The target was the CRISPR type III-B/RAMP module-associated protein Cmr5 from Kyrpidia.

Target sequence: MQTRQQQWARDVYEKIDRVEKRSREEQKDYGRICVSFPALLHASGLCQAVAFCQAKGSAPGREHFIQFLNDLADTVGVDHSWTVAREADLVQYMRLTQRVMQAATWYKRYAEAILKVQPGED

Starting nanobody, numbered sequentially along the chain: QVQLVESGGGLAKPGGSLRLSCVATGTIISSFRAGWYRQAPGKDRELVAEINEEGSTNYADSVKGRFTISRDDAKNAVYLQMSDLKSEDTAVYYCNIRRLFFSGNFPLLISYWGQGTRVTVSS

Structure prediction before any mutation:
């Protein structure tokens, strides 16, 4: 039986590996979100960070924001709607935020290591 | 002391062929995913072809139908057969092997790179 850390590391690795098979431009677009999301989450909280990405991803050519949110939702085991981020009580919200931060840290690590995208890149 | 040694680069004419080889020492490649990357001057390094531990392959759109990646685990080697070469294929080509390894519960991304072999395609 694998621990949660092992399952998440494997899941994120597989998702980042799939992104590496796409165009370099697509890799950079997705990777920039991966490397920036932990800071956005820390500064704005889960609900606002998710809403920011949903708003950005509604525009043509910005679908990578929604792709990232869907991947992150799969990793932490929530619905792609992220309704739980708006409707959870305080204790559940804090626990979810911690889980999302842990998962988002794996996305950042592998985007840097595999996609070669660095913090602060456009 | 893991080393990847690429060979087989050189000068080719458009429409020509080259076969790149990457031989590993200091590790057994059978548990690694392997890939060929290239970097042209002034451009980002890009994945050209990859082959996983089970032999499944993937190719960049720009080389599909022209390049073939293969592995020979008994010889500890990875190959890239390049056919129908174009000037756009001019780059330094790098071999990479990579795997996710778990030391107990701790995941380690293990990755090794070769020094590169130059491919020049010119008329």

All structures and binding outcomes described here were computed, not measured.

## Trial 1

The sequence containing A34P/N58Y/F106D was predicted to bind more tightly than the start and became the working design. In CDR3, F106 had made no steady contact, whereas D106 formed a salt bridge with target R109. In CDR2, Y58 lay against target K21 as the asparagine had, while position 34 stayed off the interface. Binder R33 also switched its salt bridging from target E20 to E14 and D17. The new charge pairs may have helped, but no single mutation could be credited.

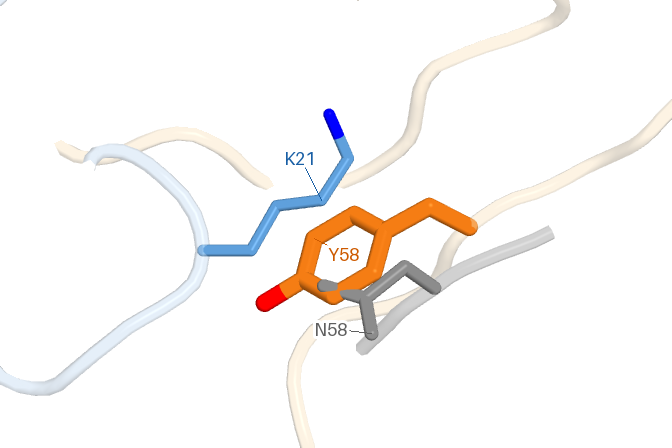
N58Y is shown beside target K21, with the old side chain in gray, the new one in orange and the target residue in blue. Only one of the repeated predictions is pictured each time, with dashes for its possible hydrogen bonds; the text counts only contacts that most of the models share.

## Trial 2

With R98Y/L100Y/D106N, predicted binding was far looser than in the working design, and the variant was dropped. Binder R98 had paired with target E20 and rested on I114, L100 had packed against target R10, Y13 and Y110, and D106 had paired with target R109. The variant could not be placed reliably, so the likely cause, two lost charges and a bulkier ring at position 100, remained an inference.

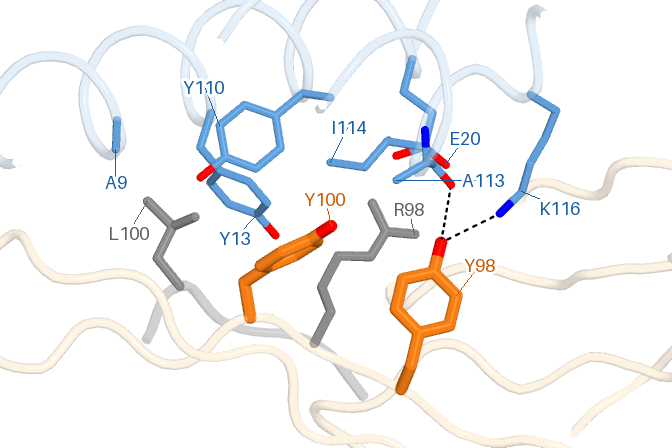
L100Y and R98Y are shown near target Y13, E20, Y110 and I114.

## Trial 3

Judged against the working design, R33F/Y58D/R99Y greatly diminished predicted binding and was discarded. Binder R33 had bridged to target E14 and D17, Y58 had leaned on target K21, and R99 had only grazed target Y13. No dependable binding geometry emerged. Removing two arginines and adding an aspartate may have suited this acidic stretch of target helix poorly.

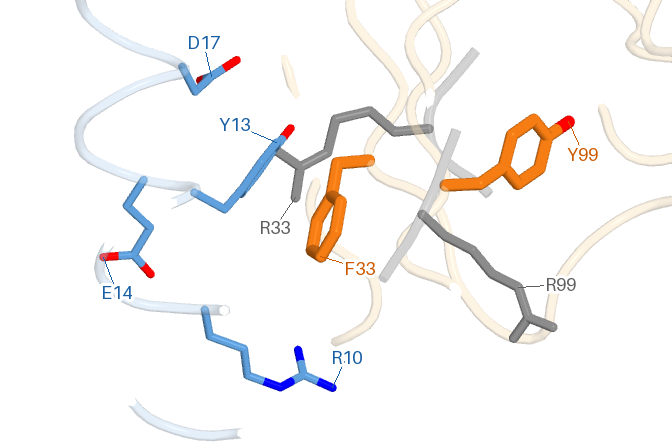
R33F and R99Y are shown with target R10, Y13, E14 and D17.

## Trial 4

What S31L/R33K/P107V produced was essentially unaltered predicted binding, so the working design stayed. Binder K33 kept the salt bridge to target D17, lost the one to E14 and sat near the like-charged target K21. P107 had packed on target A9 and W106, with a backbone hydrogen bond to target R109; V107 lay on target Q6 and A9 instead. Position 31 made no steady contact with either side chain.

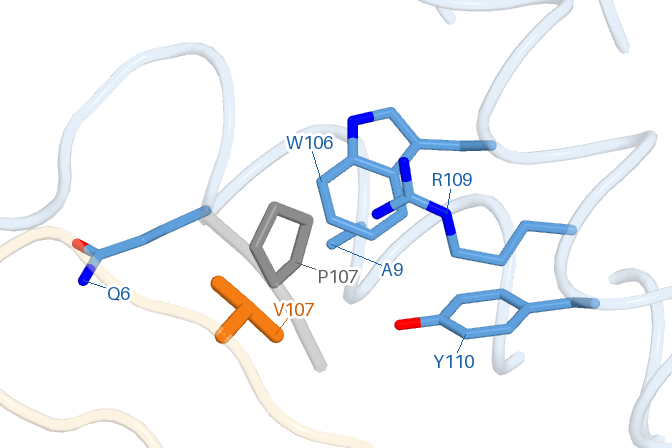
P107V is shown among target Q6, A9, W106 and R109.

## Trial 5

The sequence containing R98V/L100V/D106Y was predicted to bind far more loosely and was set aside. Its position on the target was uncertain. Neither V98 nor Y106 carried the charge needed for the earlier salt bridges to target E20 and R109, and V100 may have been too short to cover target R10, Y13 and Y110 as leucine had.

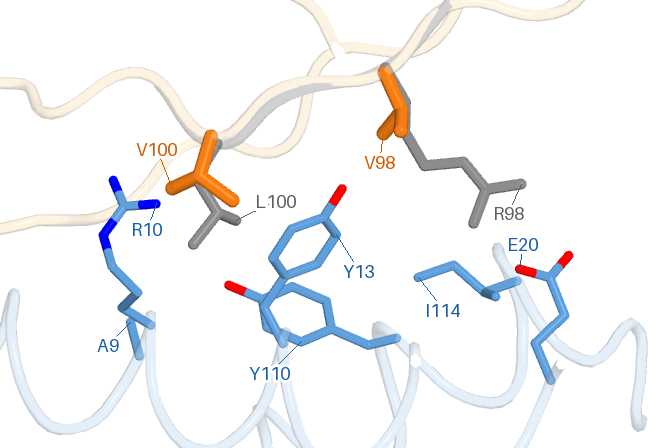
L100V and R98V are laid onto the working design's pose, near target R10, Y13, E20 and Y110.

## Trial 6

For L100I/F102Y/P107R, the prediction was much looser binding, with no reliable placement, and nothing was kept. The three original CDR3 side chains were nonpolar and together covered target Q6, A9, R10, Y13, W106 and Y110. Moving a branch point, adding a hydroxyl and replacing a compact proline with a long cation could each have disturbed that packing.

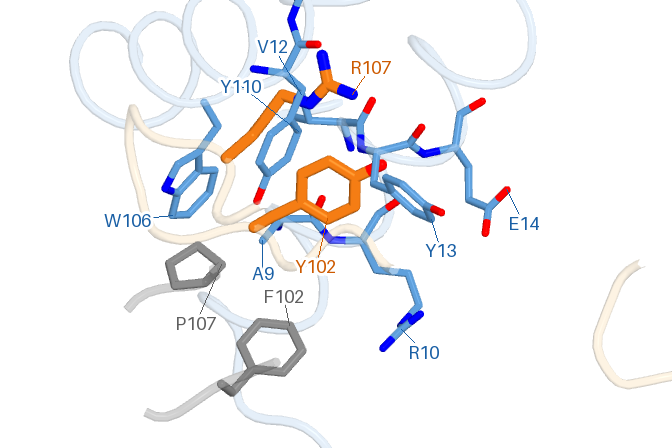
P107R and F102Y are laid onto the working design's pose, near target A9, R10, Y13 and W106.

## Trial 7

Relative to the working design, R33K/L100Y/G104H sharply reduced modelled binding and was rejected. No trustworthy complex showed the new contacts. R33K had been tolerated in trial 4, which directed suspicion toward the other two mutations. Tyrosine may have crowded the leucine's site on target Y13 and Y110, and histidine may have restricted the loop where glycine had brushed target Q6.

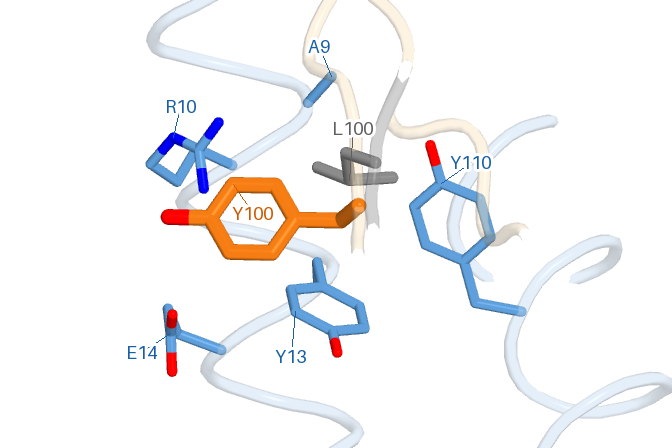
L100Y is laid onto the working design's pose, beside target R10, Y13 and Y110.

## Trial 8

What R98K/L100P/L109K yielded was far weaker predicted binding, without a settled pose, and the working design stood. Binder L109 had nestled against target Y13, Y110 and I114, a hydrophobic patch where burying a lysine would be costly. Proline at 100 may have compromised the neighboring packing, and K98 kept the charge that had paired with target E20 but lacked arginine's broad hydrogen-bonding group.

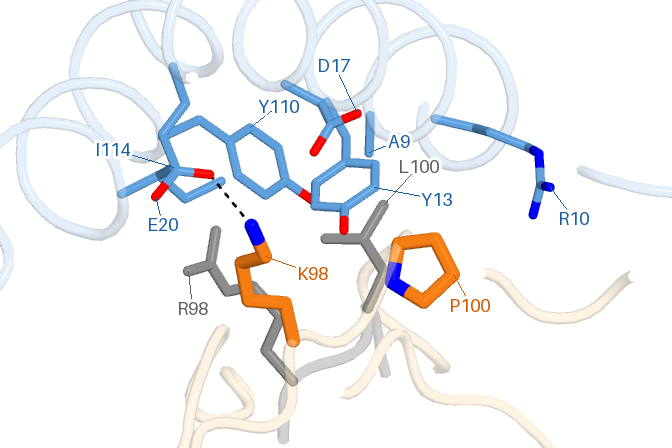
R98K and L100P are shown with target Y13, D17, E20 and Y110.

## Trial 9

The sequence containing E50N/N105S/L109F was predicted to bind more loosely and was not kept. Binder F109 retained the leucine's partners and added target A113. However, N50 lost the glutamate's salt bridge to target K21, and S105 only skimmed target Q5, where the asparagine had packed. The bridge from binder D106 to target R109 also disappeared. These losses may have outweighed any benefit from the larger ring.

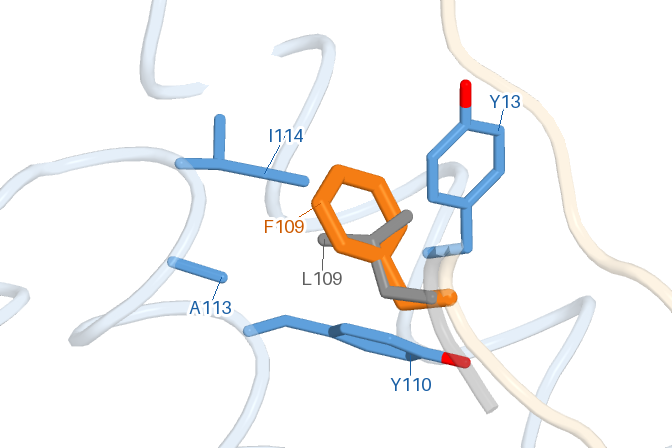
L109F is shown against target Y13, Y110, A113 and I114.

## Trial 10

With E50I/L100I/L109T, binding was expected to be far looser, and the variant was abandoned. It had no credible placement, leaving only the old contacts to reason from. Isoleucine at 50 could not form a salt bridge with target K21, and both leucines that had covered target Y13 and Y110 became beta-branched residues, whose shapes may have fitted those rings less well.

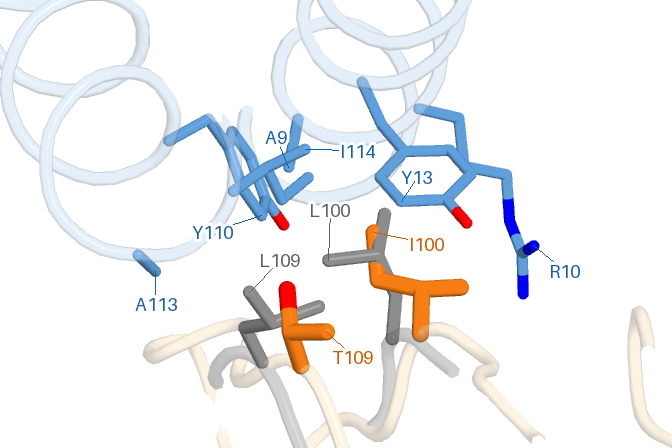
L100I and L109T are shown near target Y13, Y110 and I114.

## Trial 11

Judged against the working design, E50K/F102E/G104L diminished predicted binding and was not adopted. Binder K50 bridged to target D17 and E20, acids that had been close to the like-charged E50, but gave up target K21. E102 traded packing on target Q6 and A9 for hydrogen bonds and a salt bridge to target R10, and L104 made a backbone hydrogen bond to target T3.

These attractive contacts did not explain the decline. The lost aromatic packing may have mattered, as may changes at binder R33, which lost target D17 and approached the positive target R10.

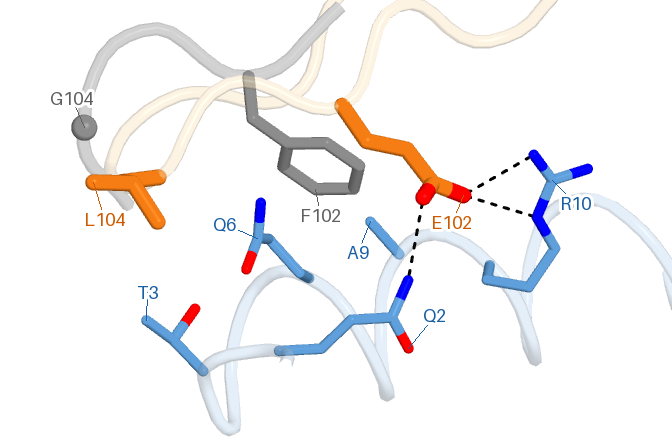
F102E and G104L are shown with target Q2, T3, Q6 and R10.

## Trial 12

What R33K/R99G/P107V produced was tighter predicted binding, and this variant became the working design. Binder K33 again kept target D17 but not E14, while V107 covered target Q6 as well as the proline's partners, A9 and W106. R98 gained a hydrogen bond to target Y13, although D106 lost its salt bridge to target R109.

Trial 4 had differed only in carrying S31L instead of R99G, so either R99G helped or S31L had masked a gain. Position 99 hardly touched target Y13 before or after, suggesting that any benefit from glycine was indirect, perhaps through loop shape.

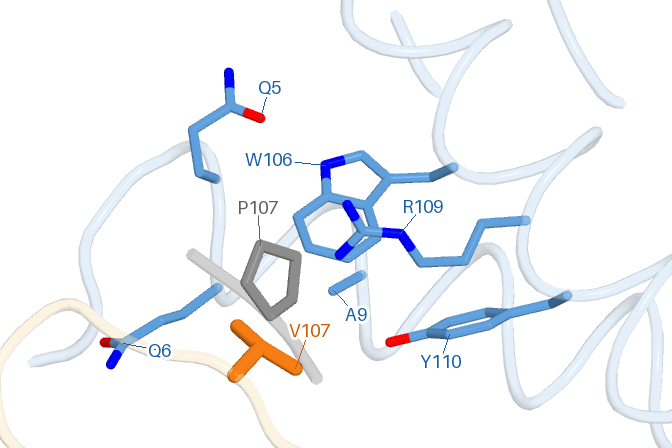
P107V is shown beside target Q6, A9, W106 and R109.

## Trial 13

The sequence containing R98L/G104S/L109V was predicted to bind much more loosely and was discarded. Binder R98 had engaged target Y13, D17, E20 and I114, and leucine could offer none of its polar interactions. Serine may have upset the backbone hydrogen bond from G104 to target Q6, and V109 had less reach toward the hydrophobic patch. The variant's pose was too uncertain to check these ideas.

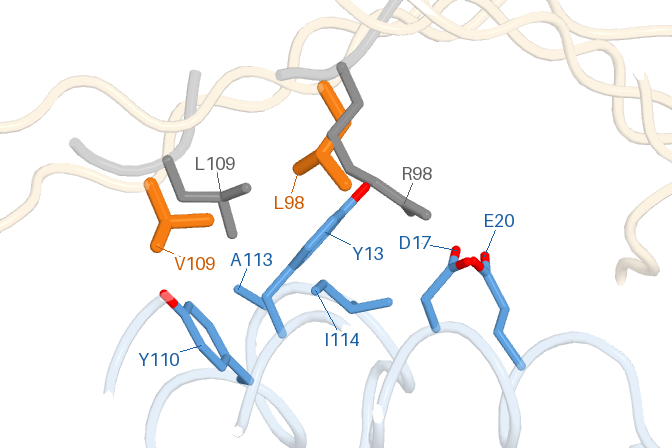
R98L and L109V are shown with target Y13, D17, E20 and I114.

## Trial 14

For E50V/D106R/V107L, computed binding came out far looser, and the working design was retained. Binder V50 barely reached target K21, the glutamate's salt-bridge partner. R106 only brushed target Q6, which lost its backbone hydrogen bonds with binder positions 104 and 106. L107 kept target Q6 and A9 but exchanged W106 for R10. Together, these changes suggested a less well seated CDR3.

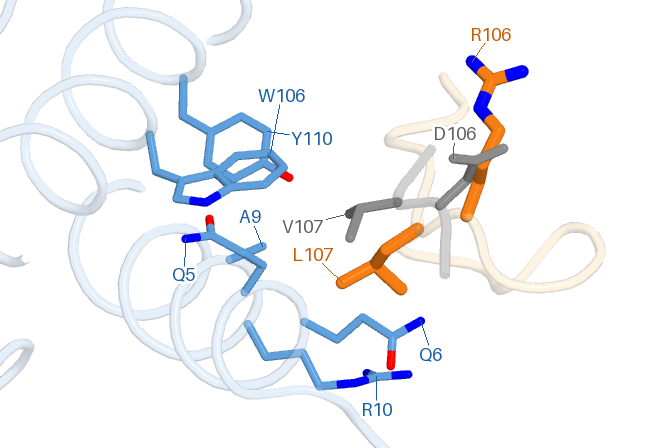
V107L and D106R are shown near target Q6, A9, R10 and W106.

## Trial 15

Compared with the working design, S31L/N105D/V107P lowered predicted binding and was dropped. Binder D105 hydrogen-bonded to target T3 and packed on T3 and Q5, where asparagine had made only glancing contacts. The restored proline kept target A9 and W106 but not Q6, and binder D106 lost its backbone hydrogen bond to the same glutamine. Loosening around target Q6 was a possible cause, although L31, still without steady contact, could not be excluded.

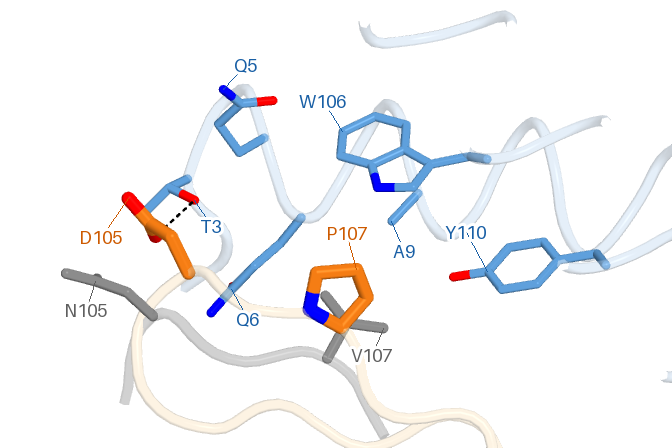
V107P and N105D are shown with target T3, Q5, Q6 and A9.

## Trial 16

What S31R/Y58F/S111D gave was tighter predicted binding, and all three mutations entered the working design. Binder F58 still packed on target K21 but lacked the tyrosine's hydrogen bond to that residue's backbone. Position 31 remained out of steady contact, while D111, unlike the serine, lightly touched target A113 and K116.

Elsewhere, binder N105 settled onto target T3, and R98 lost its hydrogen bond to target Y13 and salt bridge to D17. Attraction between D111 and target K116 may have contributed, but the contacts gave no clear explanation.

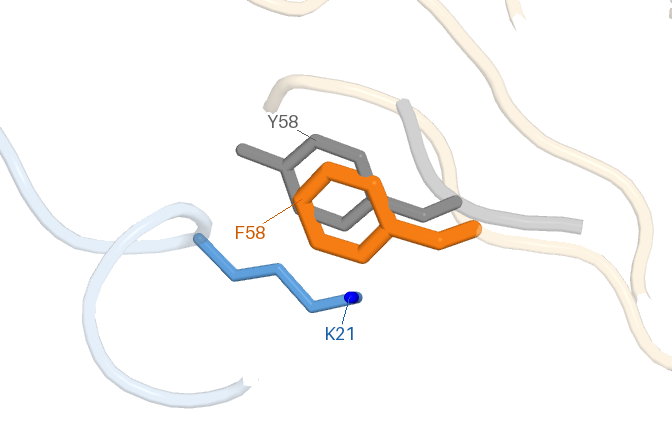
Y58F is shown beside target K21.

## Trial 17

The sequence containing R98E/L100V/D111E was predicted to bind far more loosely, with no dependable pose, and was rejected. Binder R98 had paired with target E20, so reversing its charge probably introduced repulsion. L100V shortened a side chain that had rested on target R10 and Y13, while D111E lengthened one at the edge of the interface.

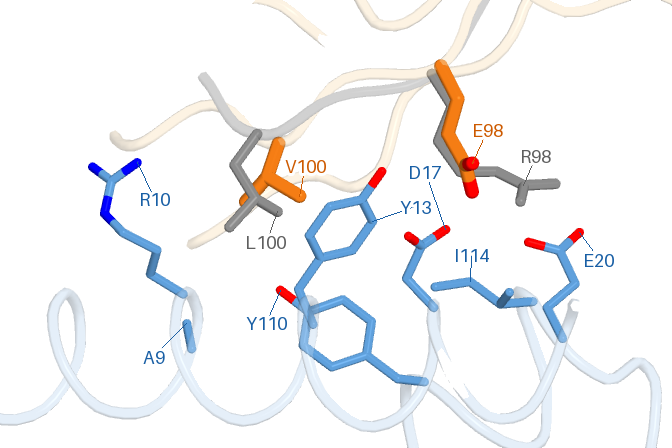
R98E and L100V are shown near target R10, Y13, D17 and E20.

## What the predictions favored

The best design came from trial 16 and was predicted to bind far more tightly than the start. It carried S31R/R33K/A34P/N58F/R99G/F106D/P107V/S111D.

Final sequence: QVQLVESGGGLAKPGGSLRLSCVATGTIISRFKPGWYRQAPGKDRELVAEINEEGSTFYADSVKGRFTISRDDAKNAVYLQMSDLKSEDTAVYYCNIRGLFFSGNDVLLIDYWGQGTRVTVSS

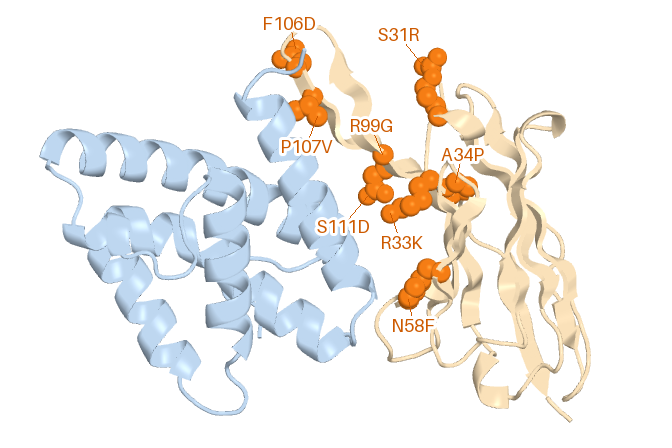
The whole final complex is shown with the target in pale blue, the binder in pale orange and the side chains that differ from the start as orange spheres.

The predictions favored keeping a CDR3 core of R98, L100 and L109 around target Y13. The arginine also paired with target E20, L100 reached target R10, and L109 covered target Y110 and I114. Every variant that altered this core fared worse, even with conservative replacements, although none changed one of these positions alone.

Toward the target's N terminus, the preferred loop had an aromatic F102 on target Q2, Q6 and R10, and a compact nonpolar V107 on target A9 and W106. Binder G104 and D106 made backbone hydrogen bonds to target Q6, and N105 rested on target T3.

Along the charged part of the target, the favored design paired binder K33 with target D17, E50 with target K21, and framework D44 with target R24 and K28. Binder Y37 hydrogen-bonded to target E20, and F58 laid an aromatic ring against target K21.

The predictions argued against polar replacements for the nonpolar CDR3 contacts, and against replacing binder E50 despite its acidic neighbors on the target. Extra salt bridges or hydrogen bonds did not ensure better computed binding, and every gain came from mutations that left the core residues in place.